Researcher: The target is HPr family phosphocarrier protein, from Alphaproteobacteria, and the binder is a 65-residue minibinder.

Target sequence: MAAVTIQTGALGIKKKVLVTNARGLHARAAAKVVKLSEQFQCDITVRHGDQSASGKSMLDLLMLAATPGSEIEIEAHGADAVNAVDALAALVTRKFDEE
Starting binder sequence: SIERILRSLEDLSREELEEYRRELEVVLRQIAEARRAGRMTEAMERYERFAEEIRRRVAELLARQ

In silico complex, binder last:
């Protein structure tokens, strides 16, 4: 989904990041994504291939099934968008704080 | 695979499982409403089946305590 800035004045921010932890986006990793995403006042979408997930939905994230070596795209729209994308990309880069 | 995901649910704390159970209940209710309104799609059917498997596993894990 491309950035949407016309009707709301909101600027979409996107960042691609590589999933490198051994277990990928499994239950604990997804839970950490949700917990972090809920700290921000913006819409958060995580994409893997042709699939997308709300960063605030555990079920969506698990269904995304991102495995080690997957590239995902984190997109956010709203006042906190830059902070959200940066924080989430950092969480993924830190291997979800799993070793 | 769904088996890997189901197994990974064992890593969640009781508090996390309870929070997730509440999310699943909301989602499945929304799907039930869509079904009544005739708005179900093939993708929503797959999503529903996935959610039901997860809900069943979450309930099982919560009952072990």
């Amino acid at each position: 989904m491309a950035a949407v800035t016309i009707q709301t004045g909101a600027l979409g921010i996107k960042k691609k990041v590589l999933v490198t932890n051994a277990r990928g986006l499994h239950a604990r990793a997804a839970a950490k994504v949700v917990k972090l995403s809920e700290q921000f006042q913006c819409d958060i979408t995580v994409r893997h291939g042709d699939q997308s997930a709300s960063g605030k939905s555990m079920l969506d994230l698990l269904m995304l099934a991102a495995t080690p070596g997957s590239e995902i795209e984190i997109e956010a729209h709203g006042a906190d968008a830059v902070n959200a994308v940066d924080a989430l990309a950092a969480l993924v880069t830190r291997k979800f704080d799993e070793e | 695979s769904i088996e890997r995901i189901l197994r990974s649910l064992e890593d969640l704390s009781r508090e996390e499982l309870e929070e997730y159970r509440r999310e699943l209940e909301v989602v499945l209710r929304q799907i039930a409403e869509a079904r009544r309104a005739g708005r179900m799609t093939e993708a929503m059917e797959r999503y529903e089946r996935f959610a039901e498997e997860i809900r069943r596993r979450v309930a099982e894990l919560l009952a072990r305590q």

Every structure here, and every effect on binding, is computed by a structure prediction model, not measured.

Researcher: The starting design is the current lead. What happens to binding if we go with D11→Q, in the binder's helix 1?

Modeller: It is predicted to get much weaker, so D11 stays. In the current lead, D11 forms a salt bridge with the target's R23, touches R28, and hydrogen-bonds to R28 through its own backbone. Q11 keeps only that backbone bond. The binder's R4 gains a hydrogen bond to the backbone of R23, but this evidently doesn't compensate. The likely reason is charge: glutamine is polar but neutral, so it can't pair with an arginine as aspartate does.

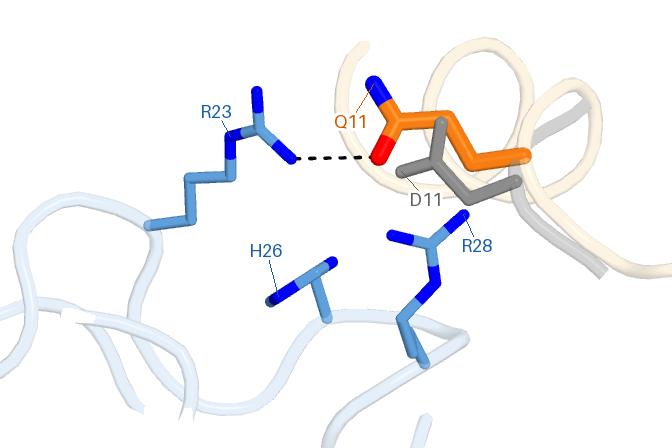
Close-up of D11→Q near the target's R23, H26 and R28, with the old side chain in gray, the new one in orange and the target's residues in blue. Here and below, any dashes link polar atoms that lie close in one sampled model; a bond that most other predictions lack is treated as absent in the text.

Researcher: How would L12→S, in the loop after helix 1, change the interaction with the target?

Modeller: It would weaken it a great deal, by prediction, and L12 is kept. L12 rests against the target's A27 and M58, both nonpolar. With S12 the model no longer settles on a reliable placement for the binder, so there are no new contacts to compare. A plausible reading is that serine is too small and too polar to replace leucine's greasy contact.

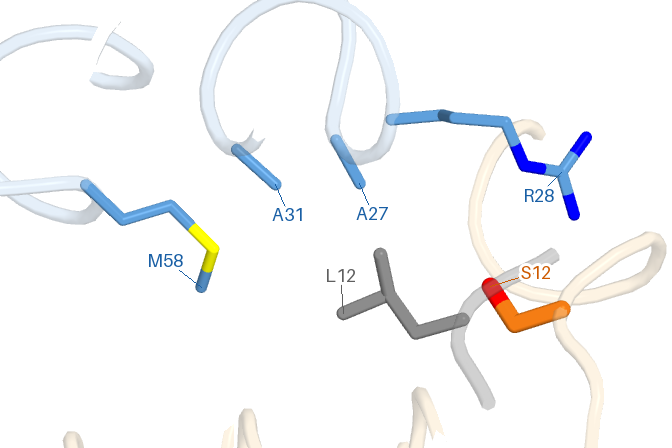
Close-up of L12→S near the target's A27, R28, A31 and M58.

Researcher: Any binding penalty from S8→G, in helix 1?

Modeller: Yes, a plain one is predicted, and the current lead is unchanged. The side chain of S8 hydrogen-bonds to the backbone of the target's A27, and the residue also lies against H26 and A27. G8 is left with only a faint contact to A27. Glycine has no side chain, so the hydrogen bond has to go, which probably accounts for the loss.

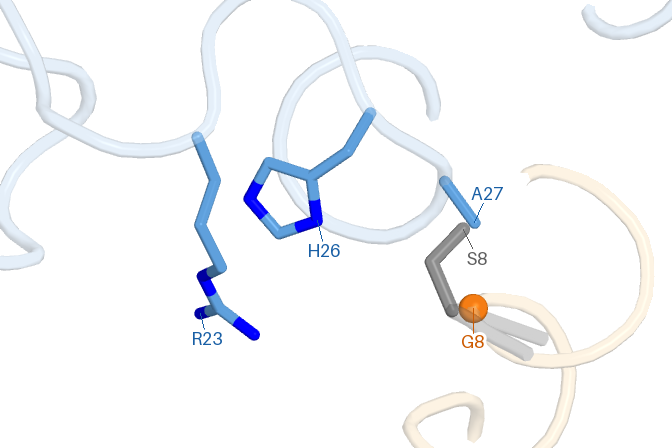
Close-up of S8→G near the target's R23, H26 and A27.

Researcher: What happens to binding if we go with E19→D, in helix 2?

Modeller: Nothing much; it's predicted to stay roughly the same, and E19 remains in the current lead. E19 sits close to the target's E38, and two like charges gain nothing from being neighbours. The shorter D19 has no steady contact with the target, while L12 loses its touch on M58. Perhaps easing the repulsion and losing that contact offset each other, but the contacts don't settle it.

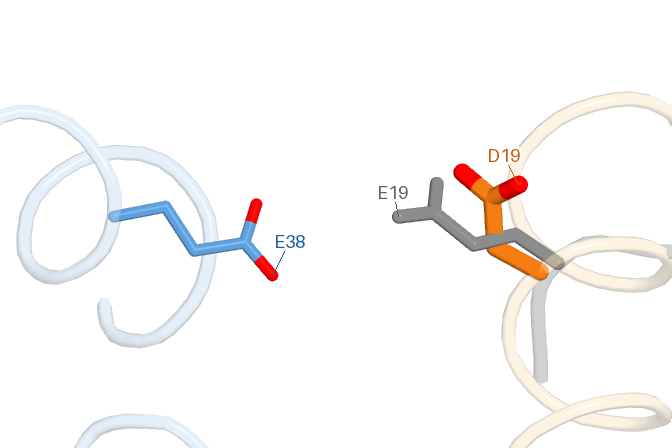
Close-up of E19→D near the target's E38.

Researcher: How would Y47→N, in helix 3, change the interaction with the target?

Modeller: The prediction is that it would weaken it severely, so Y47 stays. Y47 covers the target's L59 and M63 and hydrogen-bonds to D60. With N47 the model finds no dependable binding arrangement. Asparagine is polar, but it's much smaller than tyrosine and has no ring, so it probably can't cover the two hydrophobic residues.

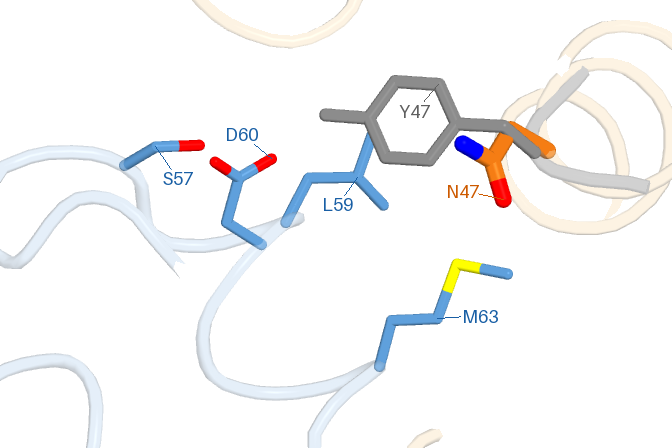
Close-up of Y47→N, laid onto the earlier design's pose, near the target's S57, L59, D60 and M63.

Researcher: Any binding penalty from S8→T? It keeps the hydroxyl.

Modeller: Yes, and a large one is expected; S8 is retained. T8 still touches the target's H26, but it loses A27 altogether, including the hydrogen bond to its backbone. Since the hydroxyl is still there, the extra methyl group is the likelier culprit: there may be no room for it here.

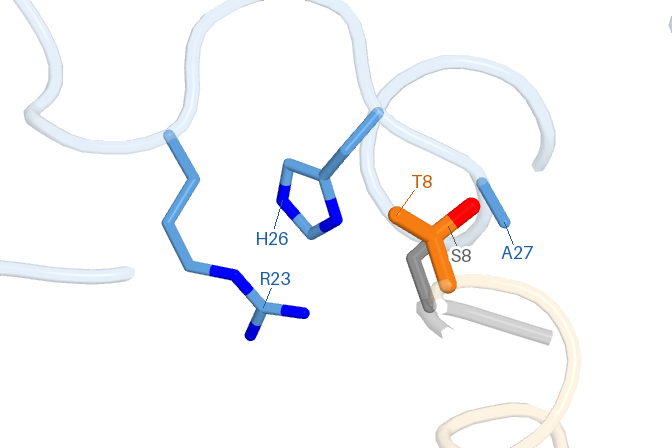
Close-up of S8→T near the target's R23, H26 and A27.

Researcher: Back to position 11. What happens to binding if we go with D11→V?

Modeller: It gets far weaker in the prediction, and D11 holds its place. The salt bridge to the target's R23 and the contacts with R28 have no replacement we can read, because the variant gives no trustworthy placement. Valine has no charge to offer an arginine, which fits the poor result for neutral Q11 as well.

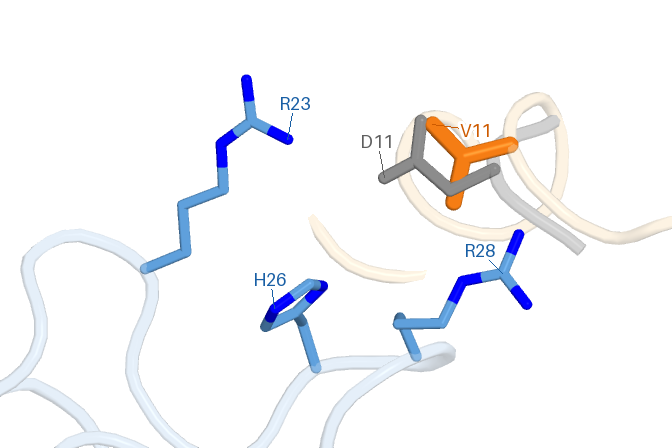
Close-up of D11→V near the target's R23, H26 and R28.

Researcher: How would L12→M change the interaction with the target?

Modeller: It would weaken it, according to the model, so L12 stays. Yet M12 touches the same two target residues, A27 and M58, as L12 does. The contacts don't explain the drop. Methionine is also hydrophobic, but longer and more flexible, and that may make it a poorer fit.

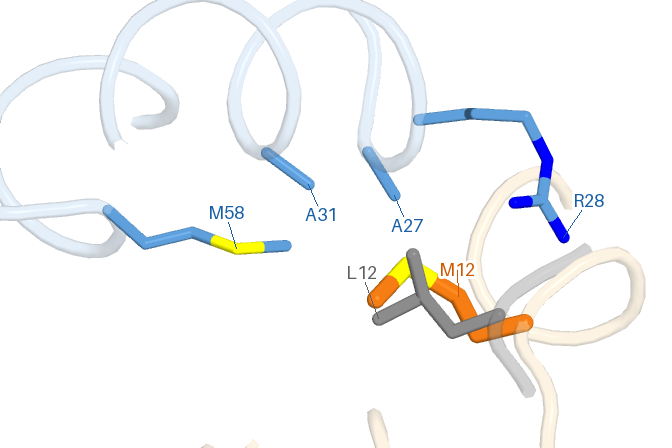
Close-up of L12→M near the target's A27, R28, A31 and M58.

Researcher: Any binding penalty from I5→L, near the start of helix 1?

Modeller: Yes, a penalty is predicted, and I5 is kept. Both side chains rest on the target's L62, and they are equally greasy and the same size. Only the branching differs, so shape may matter, but the listed contacts give no reason.

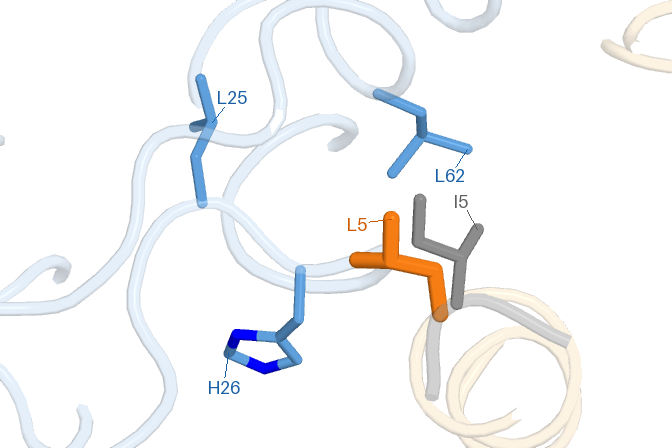
Close-up of I5→L near the target's L25, H26 and L62.

Researcher: What happens to binding if we go with Y20→K, in helix 2?

Modeller: Predicted binding gets much weaker, so the current lead keeps Y20. That tyrosine lies across the target's M58, L59 and L62. With K20, the model can't place the binder with any assurance. Lysine brings a positive charge to a hydrophobic patch and gives up the aromatic ring, a likely cause of the trouble.

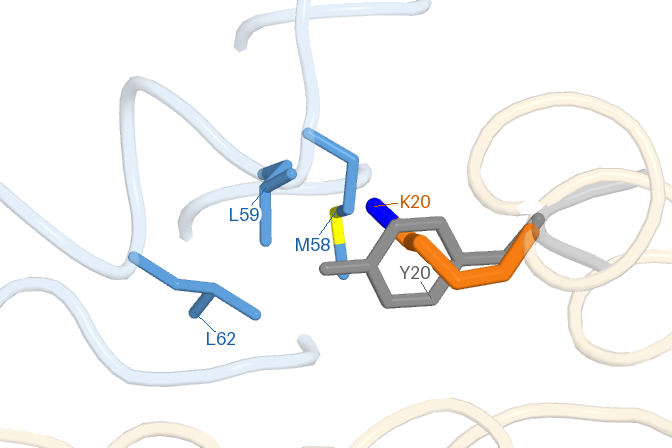
Close-up of Y20→K, laid onto the earlier design's pose, near the target's M58, L59 and L62.

Researcher: How would Y47→A change the interaction with the target?

Modeller: It's expected to weaken it, and Y47 stays. A47 still meets the target's M63 but loses L59 and the hydrogen bond to D60. The binder's L24 also loses its contact with L59. Alanine is probably just too small to do tyrosine's work.

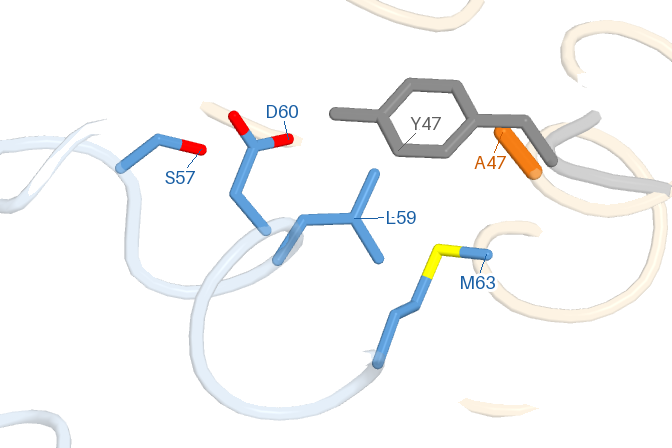
Close-up of Y47→A near the target's S57, L59, D60 and M63.

Researcher: Any binding penalty from Y47→R?

Modeller: None; the model predicts a bonus, and R47 is carried forward into a new current lead. R47 still lies along the target's L59 and M63, and a salt bridge with D60 takes the place of tyrosine's hydrogen bond. Arginine's long side chain can cover hydrophobic neighbours while its positive charge pairs with an aspartate. That combination, missing from N47 and A47, likely explains the gain.

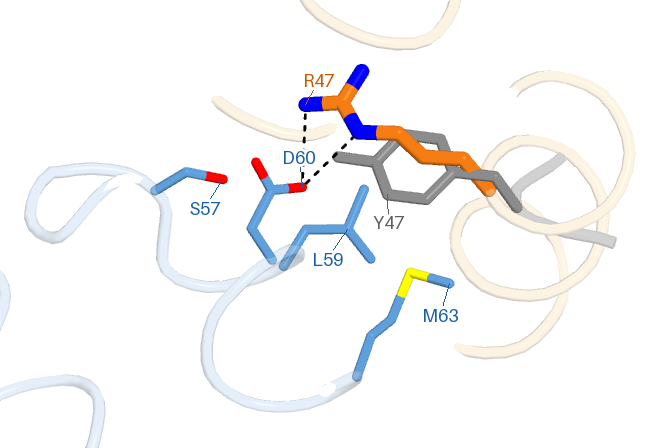
Close-up of Y47→R near the target's S57, L59, D60 and M63.

Researcher: With R47 in place, what happens to binding if we go with D11→L?

Modeller: It gets weaker, by prediction, so D11 remains. L11 leans on the target's R23 but gives up the salt bridge to it, along with the backbone hydrogen bond to R28. As with Q11 and V11, the missing negative charge is the probable cause.

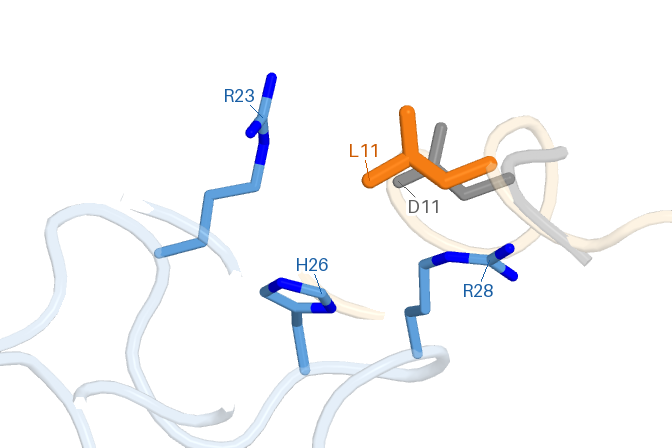
Close-up of D11→L near the target's R23, H26 and R28.

Researcher: How would Y20→F change the interaction with the target?

Modeller: It would strengthen it, the model predicts, and F20 joins R47 in the current lead. F20 covers the same target residues as Y20 did: M58, L59 and L62. The binder's L12 loses its contact with M58, yet the variant still comes out ahead. Y20's hydroxyl has no hydrogen bond to the target, so swapping it for a purely hydrophobic ring probably suits this greasy patch better.

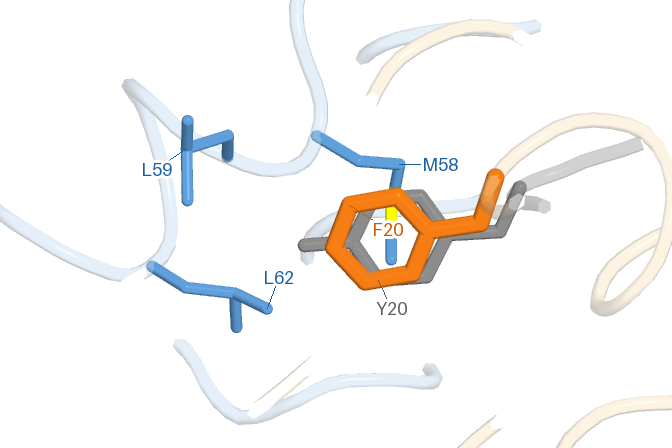
Close-up of Y20→F near the target's M58, L59 and L62.

Researcher: Any binding penalty from L24→F, also in helix 2?

Modeller: Yes, a penalty is predicted, and L24 is kept. F24 still touches the target's L59, as L24 does, but its neighbours change. F20 trades L59 for A27, L9 gains A27, and E23 loses both its hydrogen bond to S57 and its contact there. The larger ring may be crowding the residues around it.

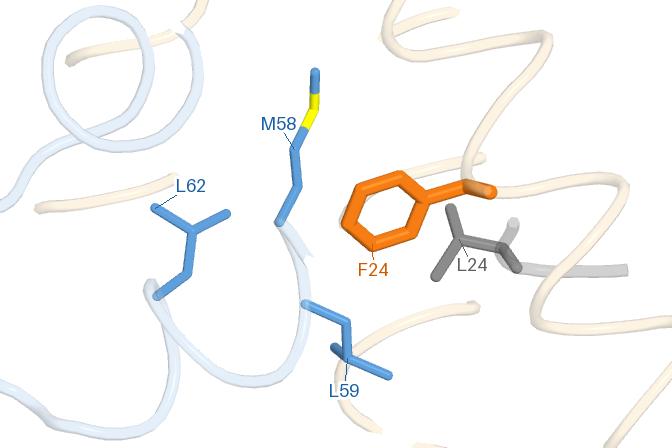
Close-up of L24→F near the target's M58, L59 and L62.

Researcher: What happens to binding if we go with A59→V, in helix 3?

Modeller: Nothing really; it's predicted to be roughly unchanged, and A59 stays. Neither A59 nor V59 has a steady contact with the target. The salt bridge between the binder's E16 and the target's R28 is lost in the variant, and the contacts don't show why that leaves the prediction level.

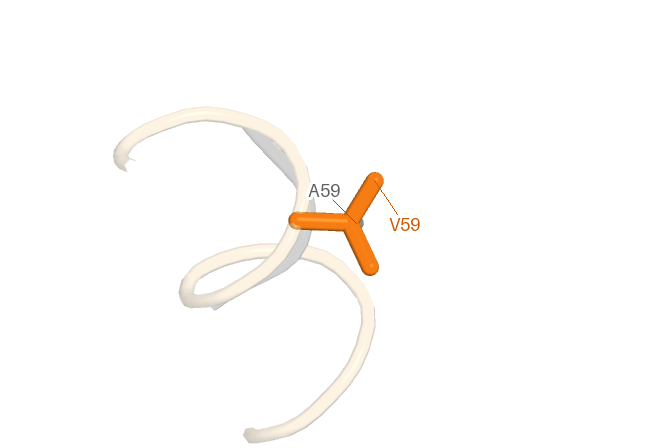
Close-up of A59→V, with no target residue close enough to be drawn.

Researcher: So which design comes out best?

Modeller: The current lead, which is the starting design plus Y47→R and Y20→F. It is predicted to bind far better than the start.

Final binder sequence: SIERILRSLEDLSREELEEFRRELEVVLRQIAEARRAGRMTEAMERRERFAEEIRRRVAELLARQ

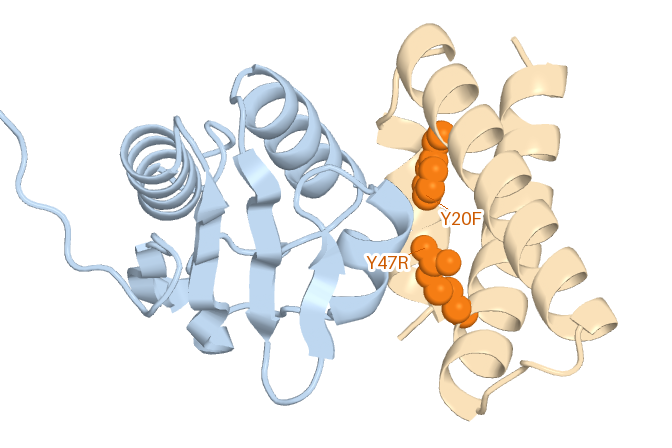
The whole final complex, with the target in pale blue, the binder in pale orange and the side chains that differ from the start as orange spheres.

Researcher: What does this target want from a binder?

Modeller: The predictions favor a hydrophobic core with well-placed charges around it. The core faces the target's M58, L59, L62 and M63. Position 20 wants an aromatic ring, better without a hydroxyl, and not a lysine. Positions 5, 12 and 24 favor the original I, L and L: even close hydrophobic relatives are predicted to do worse, for reasons the contacts only partly show.

At the edges, charge matters. Position 11 wants D, facing the target's R23; all three neutral replacements lose out. Position 47 wants a long side chain that covers L59 and M63 and also pairs with D60. R does this best, Y is second, and the smaller A and N fall behind. Position 8 wants a small hydroxyl side chain: S keeps its bond to the backbone of A27, while G can't make it and T loses it.

Positions 19 and 59 look tolerant, though only one substitution is tried at each. E23, F50 and A51 also touch the target but are never varied, so their importance is only suggested by their contacts. The things to avoid are losing the negative charge at 11, putting polar or charged groups into the greasy patch without a partner, and adding bulk where the fit is already close.